Side-chain swaps in a minibinder directed at Killer protein

The surface of Killer protein covered by the binder was mostly helical, with short loops at its margins, and it mixed nonpolar side chains with threonines, serines and a few charged groups. The binder, a 93-residue minibinder, lay across it with its first and third helices.

Target sequence: MAIVSFKHKGLKLFYTTGSTKAIRPDHVKKLRVILTALTSATTPDMLRAPAFKMHPLKGELTGYYSIWVNGNWRVTFRFIGTDVELVDYQDYH

Starting binder sequence: GKKKRDEKEEKEIIPRFMAEFISALAEIEEDGPDDMSPKQMRRFFSKQLKKFKKRIKKAGGSTKVRKRVIRYLMEIFMEFMEEMEKEEKEKKQ

The two are predicted to dock like this:
Amino acid sequence: MAIVSFKHKGLKLFYTTGSTKAIRPDHVKKLRVILTALTSATTPDMLRAPAFKMHPLKGELTGYYSIWVNGNWRVTFRFIGTDVELVDYQDYH
Amino acid sequence: GKKKRDEKEEKEIIPRFMAEFISALAEIEEDGPDDMSPKQMRRFFSKQLKKFKKRIKKAGGSTKVRKRVIRYLMEIFMEFMEEMEKEEKEKKQ
């Protein structure tokens, strides 16, 4: 039950220091909730909050999950045991 | 047996209440005051925890499972407050 790695450097900086330099201001509050949940969860079922619109990804990203942030923005990640890894934060056009 | 019942309850009850609590946090961050203070968040948590304690009792399960759910909710709150405090310190600098 921890986030062990990030793909997005700005999100990592936000998580570790609280700096929002690389985070859209209107996403800060939602990302705080998402990161809290990713740190606390040990299974995907714990992340099935309606506000997250979580779903598994397919194709090249099989094994990853997507959580909705706002508009086209998503947080993606994968479980490794009871931890979360490779957390990314992307605009999906 | 008793052990299998506890495992089923843990697989069903714990993720449900964690997901519901995370969803409640997400709704407050989206629809509530833009800059909820740590004091306001503690009051929100206290109210939500009281509601979840009642619902956990009504959902059944062993005393062991109920205590575990409450512990997970407390851990979610502690993590959320730590992230909130990081942001507050960063804004002051």

All structures and changes in binding described here were computed, and none was measured. In each round a script applied two swaps to the template, meaning the best design up to that point. Swaps always refer to binder positions.

The first round introduced I22F/M41F, and its predicted effect was to strengthen binding. In helix 1, I22 had rested against target A37, A49 and F52. The phenylalanine kept A37 and F52, and its ring may have filled this nonpolar patch better. Position 41, in helix 2, made no lasting target contact with either side chain, although an indirect contribution could not be excluded. Both swaps entered the template.

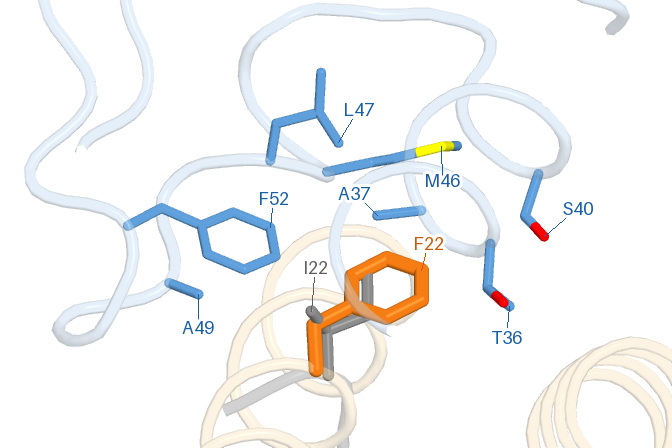
I22F beside target A37, A49 and F52, with the old side chain gray, the new one orange and target residues blue. Each close-up shows one of several predicted models, with close polar atoms joined by dashes; the text counts only contacts that most of the models share.

The E29W/P33E variant was predicted to lose affinity. In helix 1, E29 had formed a salt bridge with target R32 and a backbone hydrogen bond to target K29. Tryptophan still lay against target K29 and V33 but made neither polar interaction, a plausible cost beside two basic residues. In the binder's loop, P33 had only grazed the target, and glutamate found no steady partner. The template was retained.

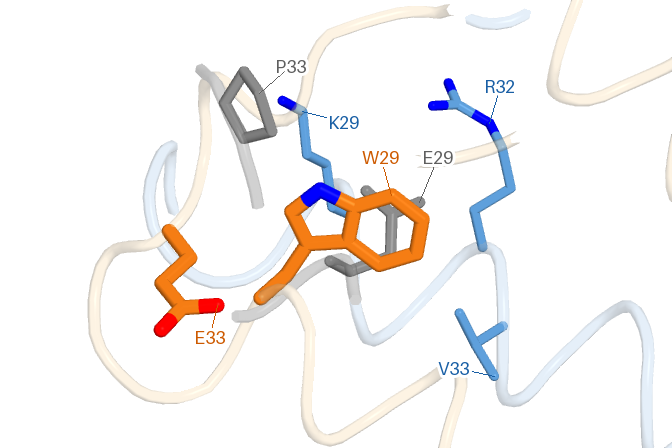
E29W and P33E with target K29, R32 and V33.

The I76H/K86L mutant was expected to bind far less avidly than the template. Both positions lay in helix 3, where I76 had touched target S40, and K86 had hydrogen-bonded to the backbone of target Y15 while lying along T16, T17 and G18. Leucine cannot donate a side-chain hydrogen bond, and histidine is more polar than isoleucine. The variant could not be placed reliably on the target, however, so the cause remained uncertain.

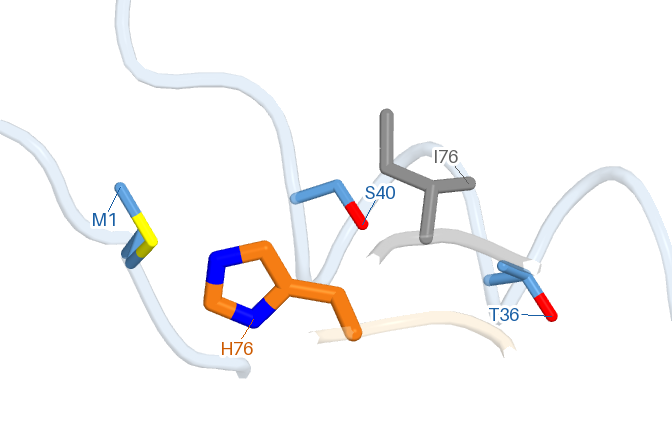
I76H laid onto the template's pose, near target M1, T36 and S40.

For A19L/L25H, the computed result was a large loss relative to the template. In helix 1, A19 had sat against target R48 and L25 against target V33. Leucine may have crowded the first site, or histidine may have suited the nonpolar valine poorly. No dependable model of the complex emerged to separate these possibilities.

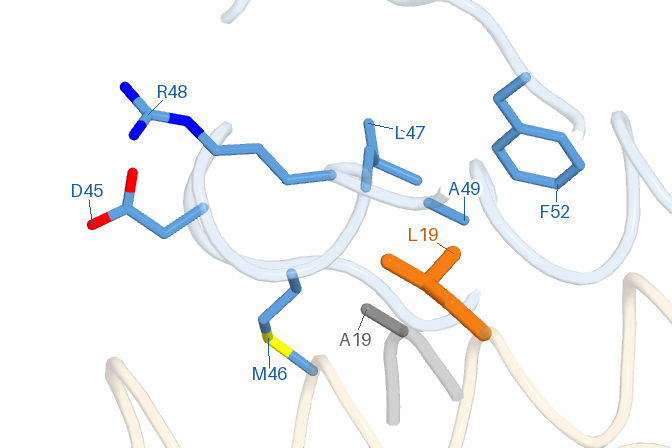
A19L among target residues including M46, R48 and A49.

The predicted effect of S23N/F80L was to weaken binding. In helix 1, asparagine preserved the serine's contact with target A49 and its hydrogen bond to the A51 backbone, and also reached P50. In helix 3, F80 had spanned target R32, V33 and T36, whereas the smaller leucine no longer reached V33. This reduced coverage seemed the likelier cause, and the pair was not kept.

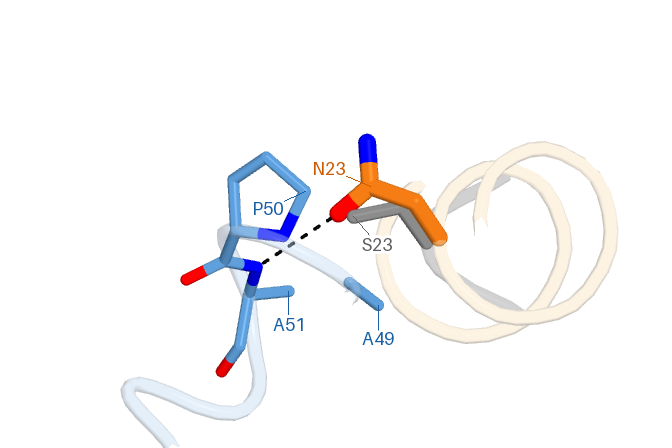
S23N beside target A49, P50 and A51.

The I14V/L25I variant was predicted to lose much of the template's affinity. The contacts of these helix 1 residues did not explain why: position 14 only brushed target M46 before and after, and I25 met target V33 as leucine had. Branching close to the backbone might have disturbed the helix or its fit. Elsewhere, binder I76 and K86 lost contact with target S40 and T17, respectively.

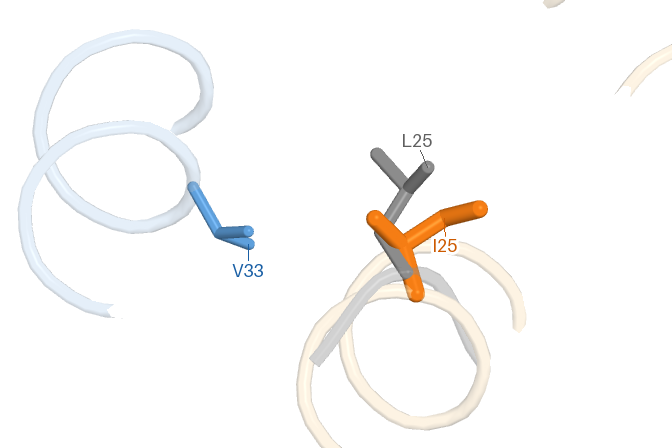
L25I next to target V33.

The L25Q/A26M mutant was expected to bind far more weakly than the template. In helix 1, methionine extended the reach of position 26 from target K30 alone to I34, A51 and F52 as well, while the polar Q25 all but left target V33. The added contacts evidently did not rescue the pair, and the long methionine may itself have been an awkward fit.

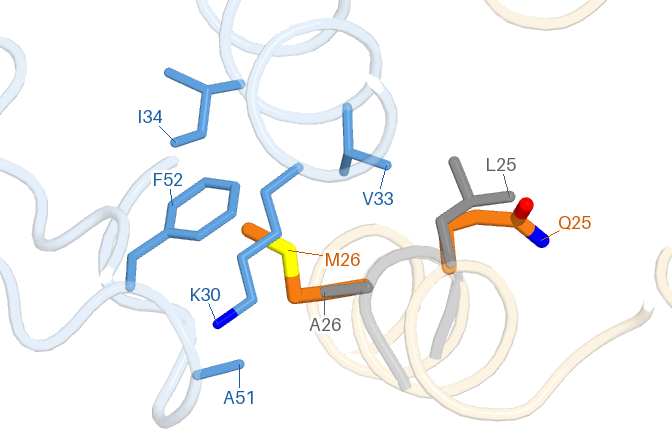
L25Q and A26M with target K30, V33, I34, A51 and F52.

When M18V/E83I was examined, the computed result was a gain over the template. In helix 3, E83 had lain against target R32 without a salt bridge. Isoleucine kept that contact and added target L35, suggesting that the site suited a nonpolar group. In helix 1, V18 retained target M46 but gave up S40, and neighbouring binder A19 now touched M46 too. The two swaps shared the credit and were carried forward.

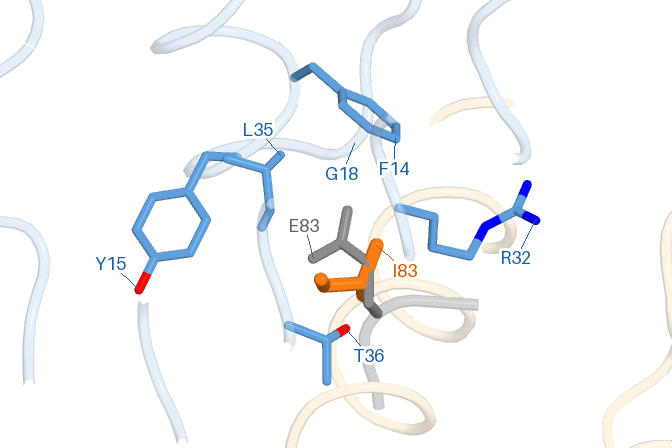
E83I with target Y15, R32, L35 and T36.

The modelled effect of F22N/Y72S was to weaken binding severely. F22 had covered target A37 and F52, while Y72, in helix 3, had hydrogen-bonded to target T42 and leaned on M46. Replacing both rings with small polar groups presumably removed much of the buried surface, but the variant had no trustworthy pose in which to check this.

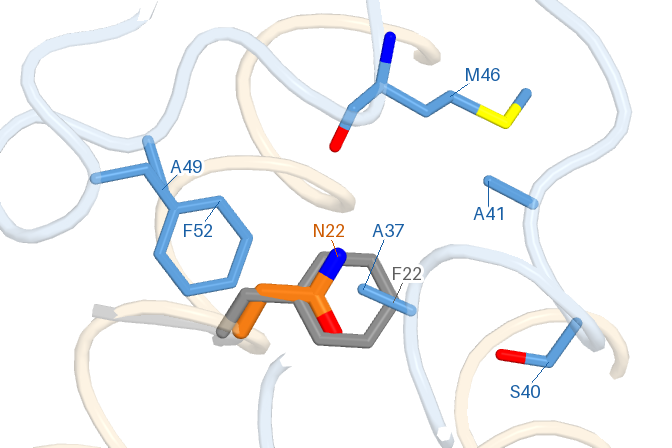
F22N laid onto the template's pose, near target A37, M46, A49 and F52.

The G32S/Y72V variant was predicted to suffer a large drop in affinity. In the binder's loop, G32 had made a backbone hydrogen bond to target K29, which serine replaced with simple contact. V72, short and lacking a hydroxyl, held neither target T42 nor M46. Both substitutions for Y72 had now accompanied large losses, suggesting that its reach mattered, although neither was made alone.

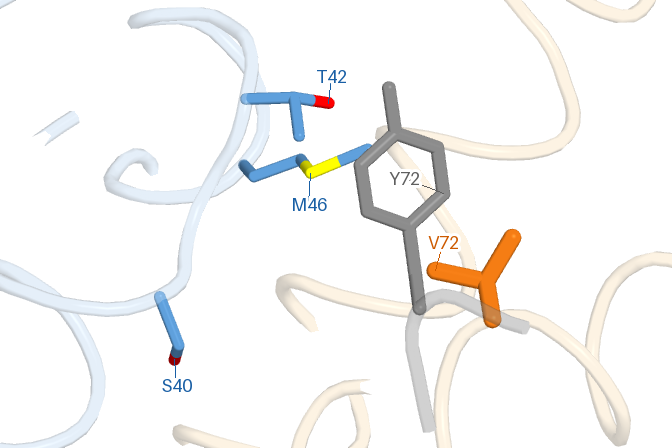
Y72V with target S40, T42 and M46.

The S23G/K86M mutant was expected to bind much less avidly than the template. Glycine lost the hydrogen bond to the target A51 backbone and scarcely met A49. Methionine touched target T17 but could not reproduce the lysine's hydrogen bond to the Y15 backbone. The bond between binder Y72 and target T42 also disappeared. Losing polar anchors on both helices was a reasonable explanation, and glycine may also have loosened helix 1.

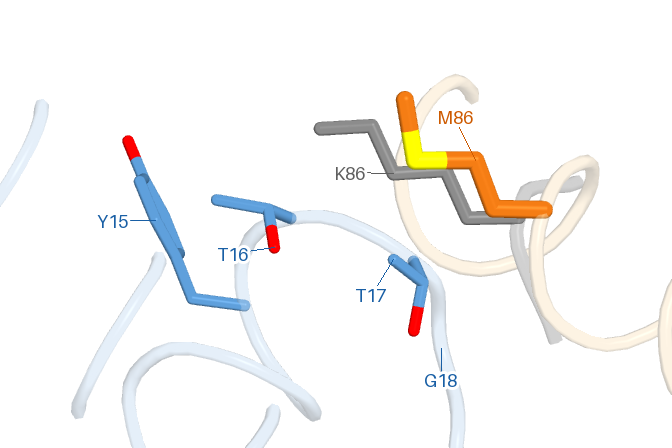
K86M beside target Y15, T16, T17 and G18.

For S23N/K86R, the calculation returned a gain over the template. Asparagine again kept the bond to the target A51 backbone and added P50. Arginine, a hydrogen-bond donor like lysine, kept the bond to the target Y15 backbone, though it left T16. Binder Y72 and I83 also picked up target M1 and Y15, respectively. Both swaps were adopted, and the outcome suggested that F80L had been the liability in the earlier pairing with S23N.

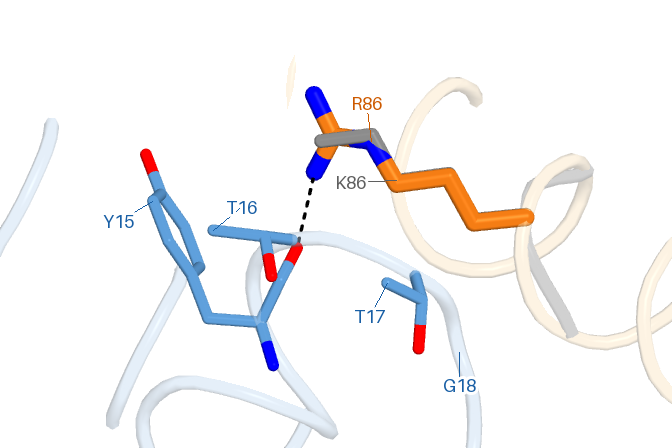
K86R beside target Y15, T16, T17 and G18.

What F80L/I83D did in the prediction was weaken binding. L80 again fell short of target V33. I83 had nestled among target Y15, R32, L35 and T36, whereas aspartate retained R32 and hydrogen-bonded to T36 but lost Y15 and L35. The new bond apparently did not offset the thinner nonpolar contact along helix 3, and the template stood.

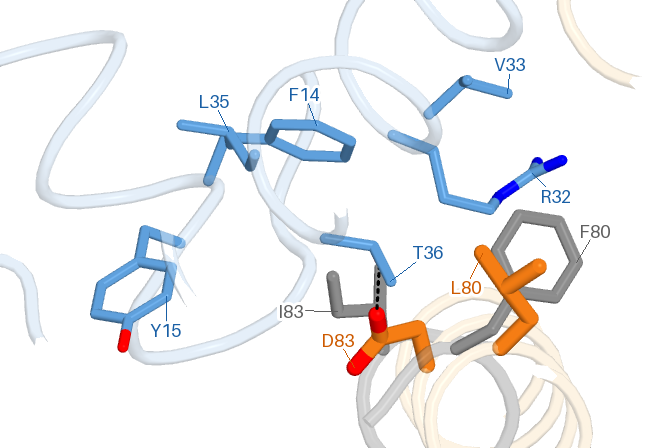
F80L and I83D with target Y15, R32, V33, L35 and T36.

The G32Q/E79I variant was predicted to keep roughly the template's affinity. Q32 preserved the loop's backbone hydrogen bond to target K29, so glycine was not essential there. In helix 3, isoleucine gave up the glutamate's hydrogen bond to target Y15, kept T36 and T39, and added S40. The extra contact may have balanced the lost bond. Neither swap was adopted.

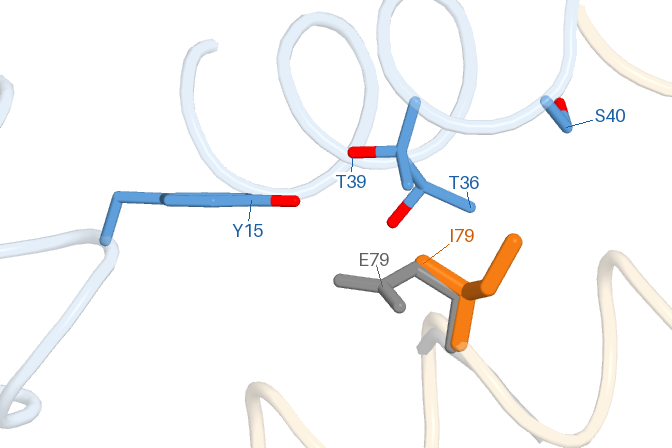
E79I with target Y15, T36, T39 and S40.

The F80L/E87A mutant was expected to bind far less tightly than the template. This time L80 touched only target R32, having lost both V33 and T36. Farther along helix 3, E87 had lain against target F14 and formed a salt bridge with R32, while alanine did neither and merely skimmed G18. Removing a charge pair on top of the aromatic contacts could account for the size of the loss.

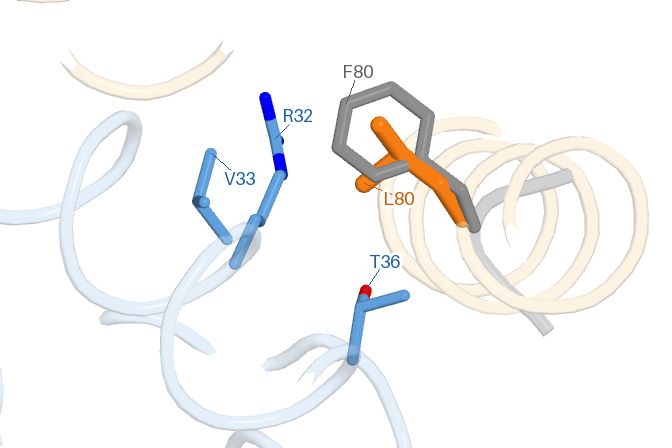
F80L beside target R32, V33 and T36.

Examination of E29Y/E87D gave a computed loss relative to the template. Like tryptophan before it, Y29 lay against target K29 and V33 without the salt bridge to R32 or the backbone bond to K29. D87 kept its own salt bridge to target R32 but, being one carbon shorter, no longer reached F14. Binder I83 also lost target Y15 and L35. Either swap could have contributed.

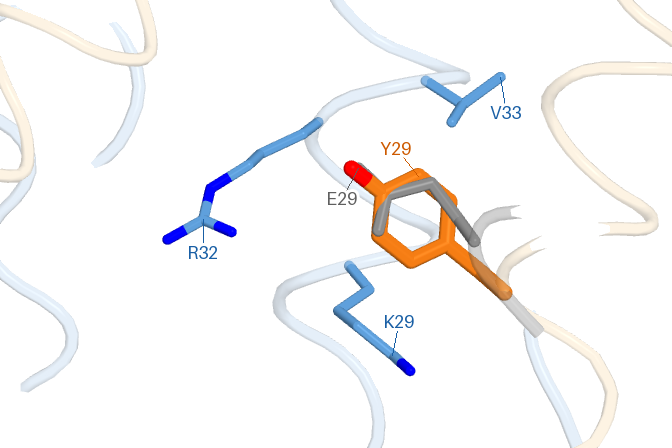
E29Y with target K29, R32 and V33.

The predicted effect of P15A/D35N was to leave binding about as it was. In helix 1, alanine met target D45 and M46 just as proline had. In the binder's loop, neutral N35 lost the aspartate's salt bridge to target R32. That bridge may have been dispensable because binder E29 and E87 also served the same arginine. The template was unchanged.

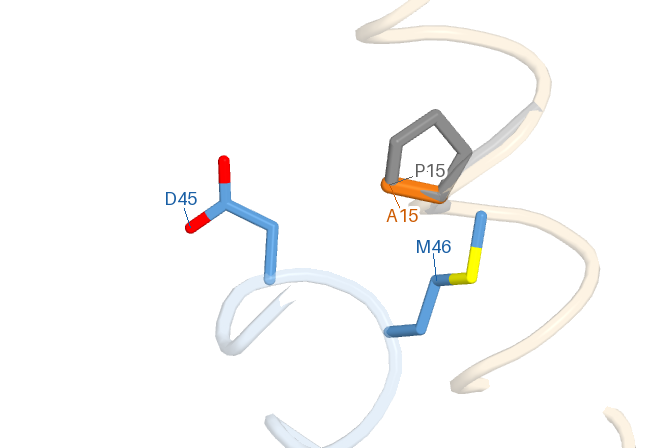
P15A beside target D45 and M46.

The N23M/E29L variant was predicted to lose affinity. Methionine touched target P50 and A51 but lost A49 and the hydrogen bond to the A51 backbone. L29 retained the backbone bond to target K29 and the contacts with K29 and V33, forfeiting only the salt bridge to R32. That bridge was thus missing from every variant at position 29, which suggested a role for the charge, though the methionine may have shared the blame.

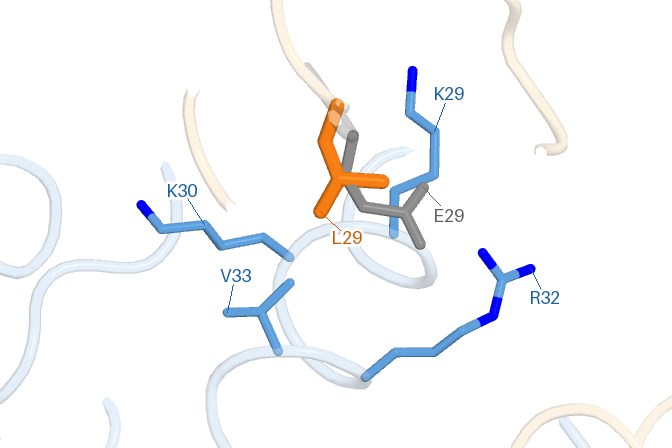
E29L with target K29, K30, R32 and V33.

The L25G/I83Y mutant was expected to bind far less avidly than the template. Glycine removed the side chain that had met target V33 and probably destabilised helix 1. Tyrosine may have been too large for the space that I83 occupied among target Y15, R32, L35 and T36. Both explanations remained tentative, since no reliable bound arrangement was found.

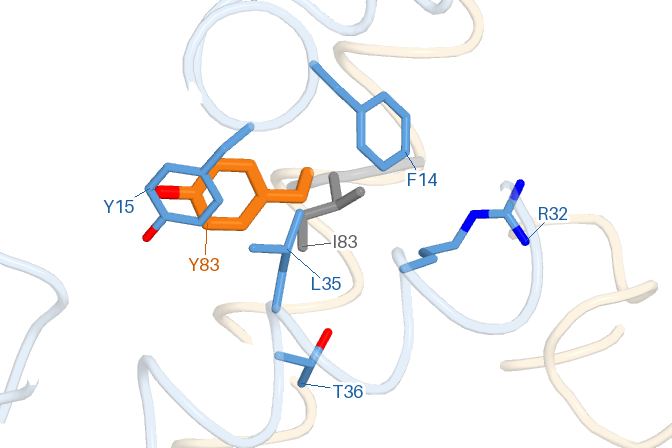
I83Y laid onto the template's pose, near target Y15, R32, L35 and T36.

The best design overall was therefore the template established by S23N/K86R, which carried M18V/I22F/S23N/M41F/E83I/K86R relative to the start. Its interface was modelled with confidence, and it was predicted to bind far better than the starting design.

Final binder sequence: GKKKRDEKEEKEIIPRFVAEFFNALAEIEEDGPDDMSPKQFRRFFSKQLKKFKKRIKKAGGSTKVRKRVIRYLMEIFMEFMEIMEREEKEKKQ

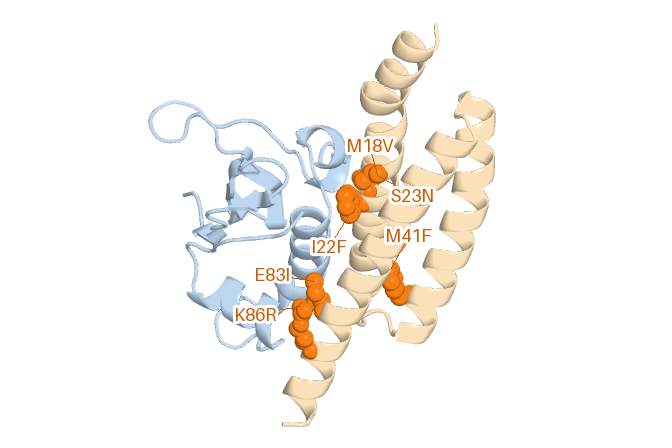
The final complex, with the target pale blue, the binder pale orange and the side chains that differ from the start shown as orange spheres.

Because swaps always came in pairs, the preferences of single positions were inferences. The predictions favored a nonpolar core made of binder F22 against target A37 and F52, L25 against V33, F80 across R32, V33 and T36, and a medium-sized aliphatic residue, I83, beside Y15 and L35. Around this core they favored glutamates at binder positions 29 and 87 to pair with target R32, and a tyrosine at 72 to span target T42 and M46. They also favored hydrogen bonds to the target backbone, from serine or asparagine at binder position 23 to A51, and from lysine or arginine at 86 to Y15.

The changes to avoid, on the same predictions, were replacing binder L25, even with isoleucine, shrinking the rings at 22, 72 or 80, placing aspartate or tyrosine at 83, neutralising 29 or 87, and removing the hydrogen-bonding group at 23 or 86. Binder positions 15, 32, 35 and 79 appeared more forgiving, accepting alanine, glutamine, asparagine and isoleucine, respectively, with little predicted change in binding.